Designing a nanobody against a Zavarzinia DUF3168 domain-containing protein

An aspartate stands out at this site on the target, a DUF3168 domain-containing protein from Zavarzinia: it sits on a strand among largely hydrophobic residues and hydrogen-bonds to the nanobody's backbone. All structures and binding changes described here are computed by a model, not measured.

Target sequence: MIDPVIARLKATAMPPLRLIEGMAELASLAGKQPRAMPAAYVVPLDERAEPAATTLRVRQRVTVTFGVIVIARNVSDLGRGGASLADLAPVREAVRAALLGWGEGDGVTDSPITFAGGQVLDADAGLVAWQDSFTTALYYQQS

Starting nanobody: DVQLVESGGGLVQPGGSLRLSCAASESFPEYSILAWYRQGPGEQRELVAVIIGRDSTYYADSVKGRFTISRDNAKNMVYLLMSNLRPEDTAVYYCNRGIWNPWGQGTQVTVSS

The two are predicted to dock like this:
């Protein structure tokens, strides 16, 4: 379900985002910066299955957590480093607006997407990476 | 900054196996990005494998099916299990955390007959 989330963000959060990619592209940065910013990287984080409830046909609810990592310029007032978090707020708001409550109505997820938490992931050289995590559900079942 | 120390490299014959280890000076957050990279002689550093969250993994095509990345949060360790090694896997291997953490010294893997 990562690719549908990327497509949703491309349709609804550009602008303010200039680039939206996945896990392979994030890992390939290898200490460099995105080719356009603000950038977002949609990554899988965790899946946790509930016990299967039926013996006739396996069906189980899986809680899925994914991350949206925003990379933007770390604009520091007088070189202090703290003010750059305010520059992230409109970008993070756009991501939340695109994703909160979305997914189930479009057949992408089996429950609405909800916000799970956020934190600074990394910072360096005039850049900041902020990770917001989101939770949803999928049903995995025997075909 | 988190200090990372790679170990477990060495000389191995083609078809052999090695397990690389990466020790961190601090605990890894639950959703941290952990990765292995490699750099061959005269080459740019390239991605080998990444693990994010508990068990979400991605592998470069050149190593898929042969290498396995894993993490042990209780020991602050990241591992790379390398199987069916080939001469083209010869490189210095680096682990990293996050996106911009400083690189360690790496560990040399040499695959030759």
């Amino acid at each position: 379900m990562i690719d549908p989330v990327i497509a949703r963000l491309k349709a609804t959060a550009m602008p303010p985002l200039r680039l939206i990619e996945g896990m392979a592209e994030l890992a390939s940065l290898a200490g460099k910066q995105p080719r356009a910013m603000p950038a977002a990287y949609v990554v899988p984080l965790d899946e946790r299955a509930e016990p299967a409830a039926t013996t006739l046909r396996v069906r189980q609810r899986v809680t899925v957590t994914f991350g949206v990592i925003v990379i933007a310029r770390n604009v520091s007032d007088l070189g202090r480093g703290g003010a750059s978090l305010a520059d992230l707020a409109p970008v993070r708001e756009a991501v939340r607006a695109a994703l909160l409550g979305w997914g189930e109505g479009d057949g992408v997820t089996d429950s609405p997407i909800t916000f799970a938490g956020g934190q600074v992931l990394d910072a360096d050289a005039g850049l900041v990476a902020w990770q917001d995590s989101f939770t949803t559900a999928l049903y995995y079942q025997q075909s | 900054d988190v200090q990372l120390v790679e170990s477990g490299g060495g000389l191995v014959q083609p078809g052999g196996s090695l397990r690389l280890s990466c020790a961190a000076s601090e605990s890894f957050p639950e959703y941290s990005i952990l990765a292995w990279y490699r750099q061959g002689p005269g080459e740019q550093r390239e991605l080998v494998a990444v693990i994010i969250g508990r068990d979400s993994t991605y592998y470069a095509d050149s190593v898929k099916g042969r290498f396995t990345i894993s993490r042990d949060n209780a020991k602050n360790m990241v591992y790379l299990l390398m199987s069916n090694l080939r001469p083209e896997d010869t490189a210095v291997y680096y682990c990293n955390r996050g996106i911009w953490n400083p690189w360690g010294q790496g560990t040399q893997v040499t695959v030759s007959s």

Numbering runs sequentially along each chain, without an antibody scheme. The aspartate is target D122, which meets the binder's CDR3. CDR2 lies along target strand residues V43 to R48, while framework and CDR side chains cover the target helix around M23 and A27. Each trial makes substitutions in the template, the best binder so far, beginning with the starting nanobody.

1. What does R54K do in CDR2? Prediction: The substitution is neutral, and the template stays. R54 pairs its backbone with target L45, forms a salt bridge with target D46 and hydrogen-bonds to the backbone of target E47. Lysine loses these bonds and remains near the like charge of target R48. The unchanged ranking suggests that these polar contacts bring little net benefit.

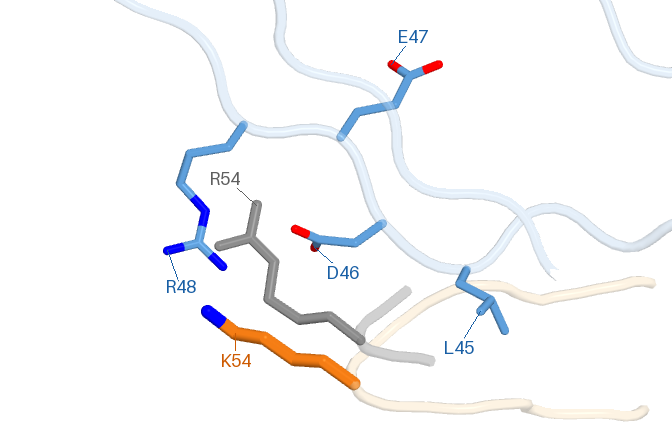
R54K beside target L45, D46, E47 and R48, with the old side chain gray, the new one orange and target residues blue. Here and below, any dashes link polar atoms that lie close in one sampled model; the text goes by what most predictions agree on, which may be fewer bonds.

2. How does S56A, also in CDR2, fare? Prediction: It ranks about level with the template and is not kept. Serine rests against target P44 and hydrogen-bonds to its backbone. Alanine retains only the packing, and binder D55 now lies near the like-charged target D46. The hydroxyl appears dispensable, perhaps because water can satisfy the same backbone group.

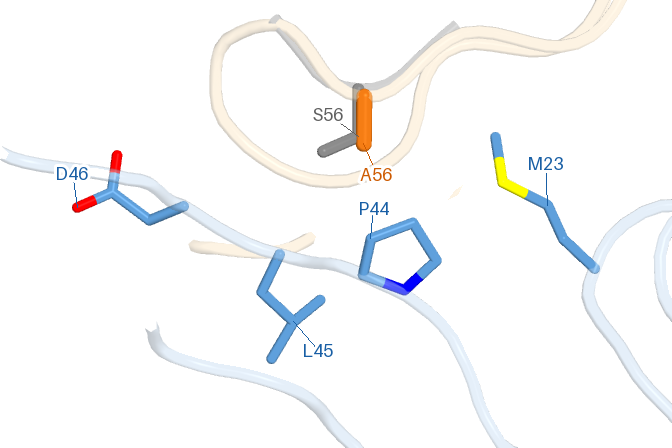
S56A with target M23, P44, L45 and D46.

3. What follows from placing aromatics in CDR2 with V50W/I52Y? Prediction: The pair weakens binding and is dropped. W50 adds target L26 to valine's contacts with M23 and A27, while Y52 trades target V43 for P44. Binder S56 gains a hydrogen bond to the backbone of target L45, but I33 leaves target L26, and R54 loses its bonds to target D46 and E47. The larger rings may displace their neighbours, though neither is tested alone.

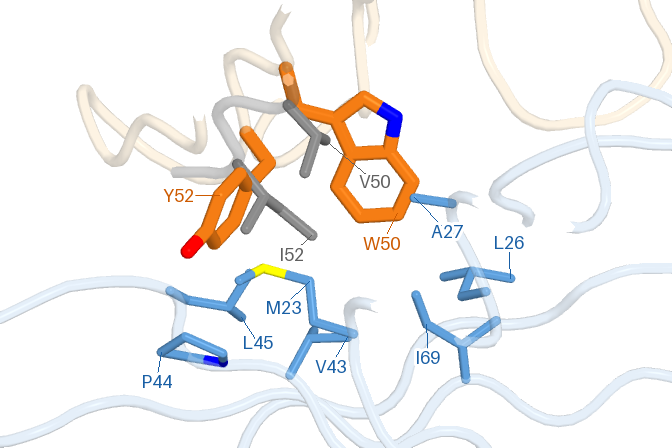
V50W/I52Y with target M23, L26, A27, V43, P44 and L45.

4. What is the effect of E30N/S56F? Prediction: The effect is positive, and this design becomes the template. In CDR1, E30 has no lasting target contact, and N30 only grazes target Q119. F56 gives up serine's hydrogen bond but lies along target P44, L45, D46 and E47. Binder R54 gains packing against target D46, while I99 loses target L29. A flat ring covering the strand is a plausible source of the gain, but removing the charge at position 30 could also contribute.

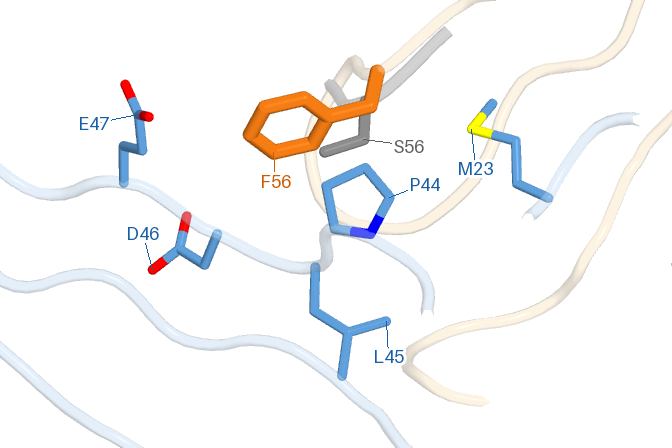
S56F with target M23 and P44 through E47.

5. Does the isomer swap I52L matter in CDR2? Prediction: The variant ranks lower, so I52 stays. Isoleucine touches target M23, V43 and L45, spanning helix and strand. Leucine loses target L45, although binder I33 picks up target L121. Since size and hydrophobicity hardly change, the position of the branch probably governs the fit.

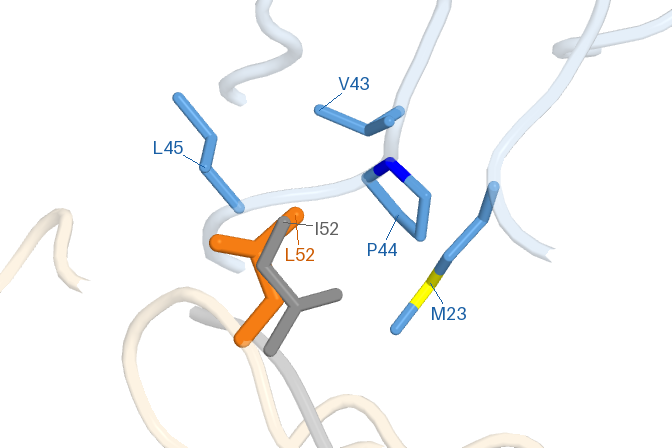
I52L with target M23, V43, P44 and L45.

6. What happens with W100F in CDR3? Prediction: The design binds far worse and is set aside. Tryptophan nestles among target G31, I71, D122 to D124 and L127 to A129, and hydrogen-bonds to the backbone of target K32. Phenylalanine loses G31, I71 and that bond, and the backbones of binder residues 99 and 100 no longer bond to target D122. Some CDR2 packing goes too. The indole's breadth and NH group seem to seat the whole loop.

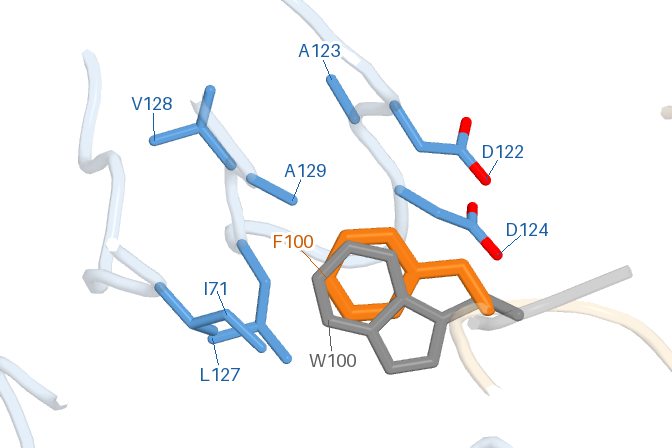
W100F with target I71, D122 to D124 and L127 to A129.

7. How does the template respond to I33D/Y58S? Prediction: The pair is strongly deleterious and is discarded. In the template, I33 of CDR1 touches target L26, and Y58 of CDR2 covers target M23 and A24. The variant cannot be placed reliably, so its contacts are unknown. Burying a charge beside leucine and removing a ring from the helix could each be costly.

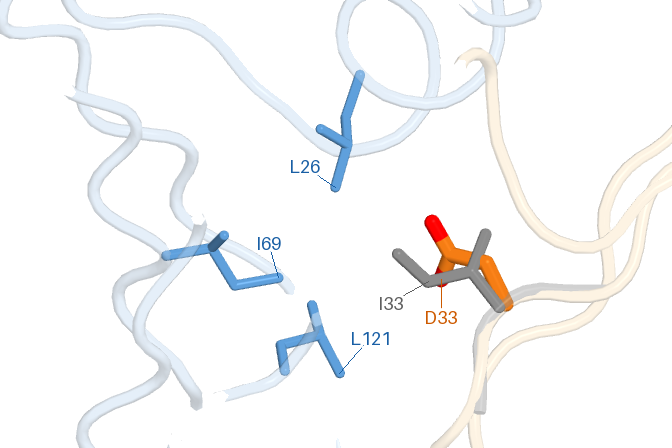
I33D overlaid on the template's pose, with target L26, I69 and L121.

8. What does F56V change? Prediction: The variant ranks far lower, and F56 remains. The ring that covers target P44 to E47 is gone, and no dependable binding geometry emerges. Size alone is an incomplete explanation, since serine and alanine both allow a defined interface in earlier designs. Valine's branching next to the backbone may also fit badly here.

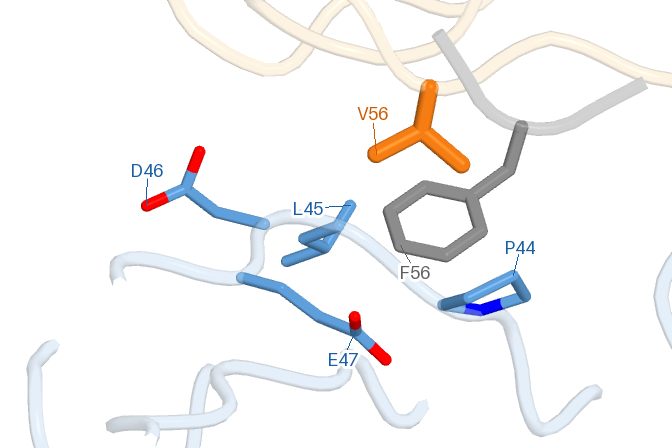
F56V with target P44, L45, D46 and E47.

9. Where does T57I/W100E rank? Prediction: It ranks far lower than the template, which is retained. T57 in CDR2 only brushes target M23, whereas W100 fills a broad pocket. The variant's placement is too uncertain to read contacts from. Glutamate would remove the ring and bring negative charge toward target D122 and D124, a likely penalty, though T57I may add to it.

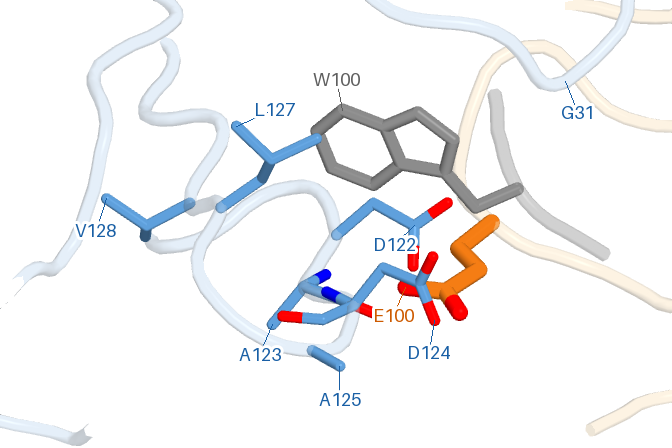
W100E overlaid on the template's pose, with target G31, D122, D124, L127 and V128.

10. What comes of Y31N/F56L? Prediction: The effect is strongly negative, and neither substitution is kept. Y31 in CDR1 leans on target L45, while asparagine merely skims target L45, Q119 and Q131. L56 covers target P44 to D46 but falls short of E47. Binder I33, V50 and I52 also lose target L26, A27 and V43, respectively. The smaller side chains appear to loosen the wider interface, with their shares unresolved.

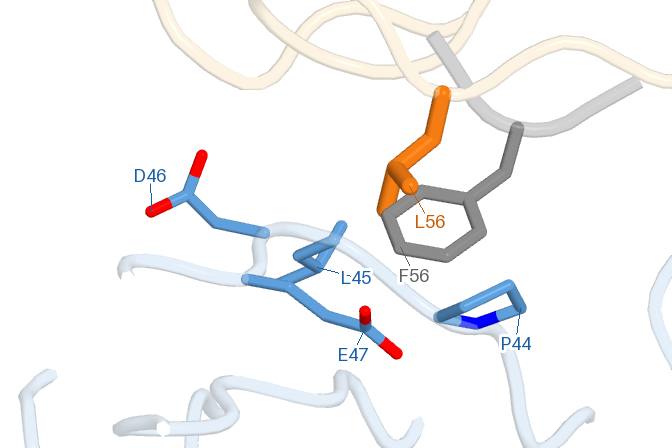
F56L with target P44, L45, D46 and E47.

11. What if Y31F removes just a hydroxyl? Prediction: Binding weakens greatly, so Y31 stays. Either ring touches target L45, and the local contacts do not explain the result. Elsewhere, binder V50 loses target M23 and A27, and R54 loses its backbone pairing with target L45, which may reflect a shift in how the nanobody sits.

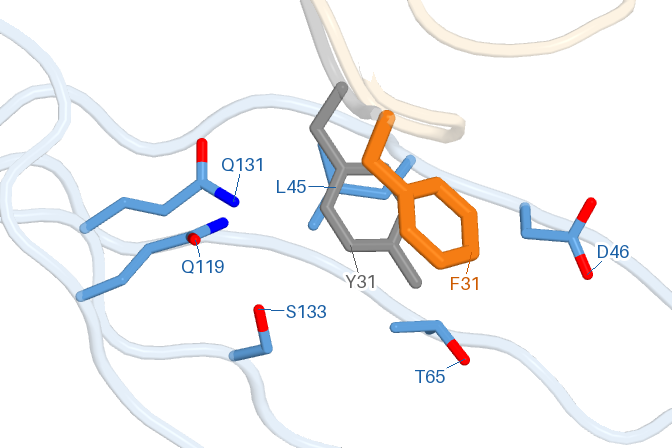
Y31F with target L45, D46, T65, Q119, Q131 and S133.

12. How does Y58F/G98Q compare with the template? Prediction: It binds worse and is not carried forward. F58 preserves tyrosine's contacts with target M23 and A24. In CDR3, G98 lightly touches target D122, while glutamine finds no consistent partner. Binder I33 and V50 lose their packing on the target helix. Replacing a flexible glycine may reshape the loop, but this trial does not separate the substitutions.

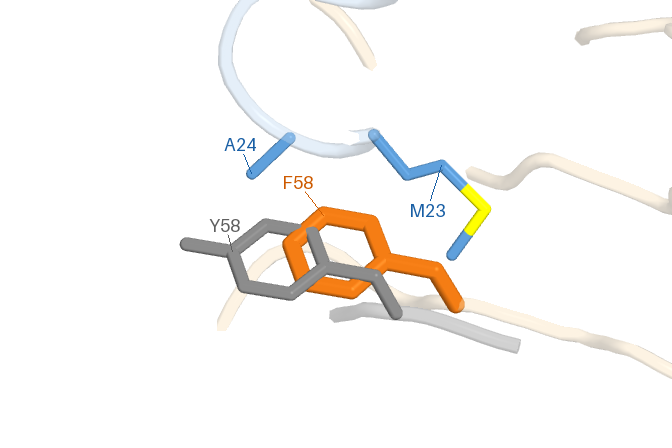
Y58F with target M23 and A24.

13. What does L34D do in CDR1? Prediction: The substitution is beneficial, and D34 joins the template. Neither leucine nor aspartate makes a sustained contact with the target, and the only contact change is that binder I52 leaves target L45. The contacts therefore do not explain the gain. An indirect effect on loop shape is possible.

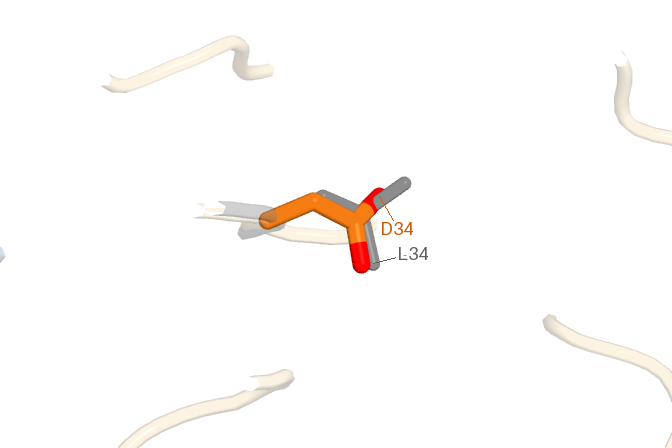
L34D, with no target residue near enough to draw.

14. What results from F56Y/W100D? Prediction: The design ranks far lower and is dropped. No trustworthy arrangement of the complex emerges. Tyrosine preserves a ring for the target's P44 to E47 stretch, but aspartate replaces the indole with a short acid near target D122 and D124. Trials 6 and 9 make W100D the likelier cause, leaving the effect of F56Y unknown.

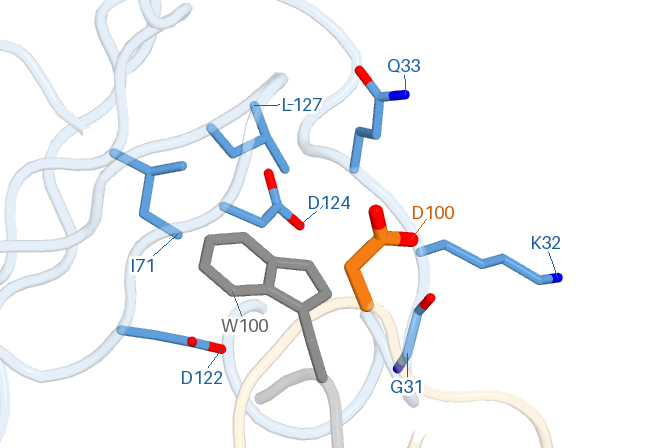
W100D with target G31, K32, I71, D122, D124 and L127.

15. What happens when Y58L replaces a ring with an aliphatic chain? Prediction: The effect is neutral, and the template keeps Y58. Tyrosine touches target A24 in this template, and leucine reaches both M23 and A24. Nonpolar cover seems sufficient here. That tolerance points toward G98Q as the cause in trial 12, without proving it.

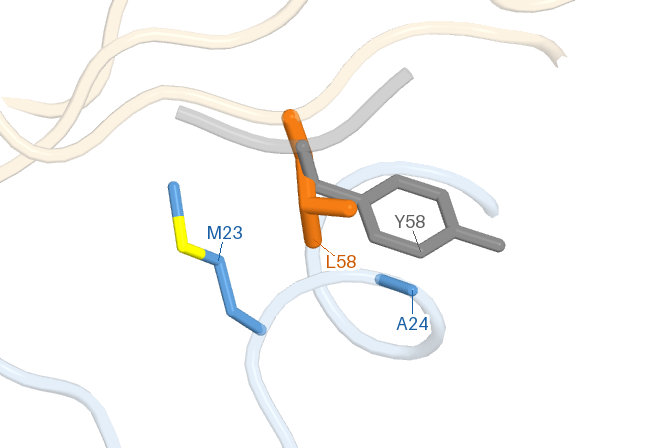
Y58L with target M23 and A24.

16. How does S32I/I33M in CDR1 fare? Prediction: The pair strengthens binding and is adopted. S32 has no stable target contact, whereas I32 packs against target L45, which binder Y31 now leaves. M33 keeps isoleucine's contact with target L26 and extends to A27. Added hydrophobic coverage of strand and helix plausibly explains the gain, though neither substitution can be credited alone.

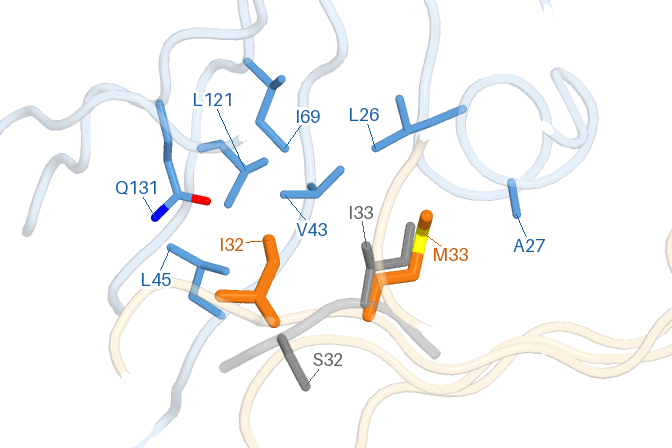
S32I/I33M with target L26, A27, V43, L45, I69 and L121.

The best design carries E30N/S32I/I33M/L34D/S56F. It is predicted to bind far better than the starting nanobody, and its interface is modelled with confidence.

Final sequence: DVQLVESGGGLVQPGGSLRLSCAASESFPNYIMDAWYRQGPGEQRELVAVIIGRDFTYYADSVKGRFTISRDNAKNMVYLLMSNLRPEDTAVYYCNRGIWNPWGQGTQVTVSS

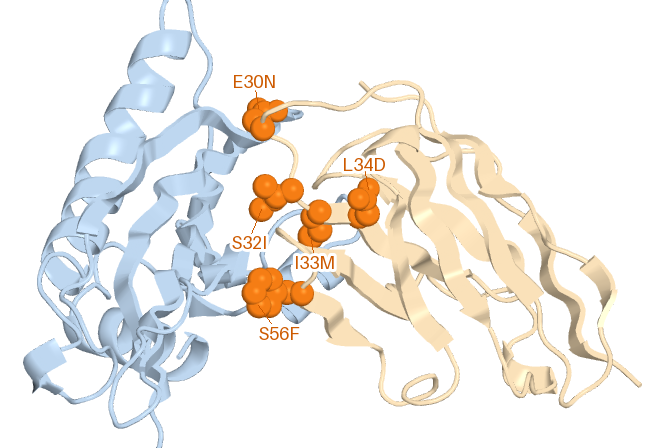
The final complex, with the target pale blue, the binder pale orange and side chains that differ from the start as orange spheres.

The predictions favor a binder that fills the pocket between target G31, I71 and D122 to A129 with tryptophan at position 100, while the CDR3 backbone bonds to target G31 and D122. Along the target strand from V43 to E47, they favor phenylalanine at binder position 56 and isoleucine at 52. In CDR1, they favor I32 and M33 together, covering target L45, L26 and A27, along with Y31 and D34 for reasons the contacts leave unclear. Binder V50 and framework residues Y37, L47 and W103 complete the surface against target A27 and A30.

There is room for lysine at binder position 54 and leucine at 58. The predictions argue against F100, V56, L52 and F31 individually. With less certainty, since these come in pairs, they also disfavor acids at 33 or 100, bulky rings at both 50 and 52, and glutamine at 98. Overall, they favor closely fitting nonpolar side chains supported by backbone hydrogen bonds.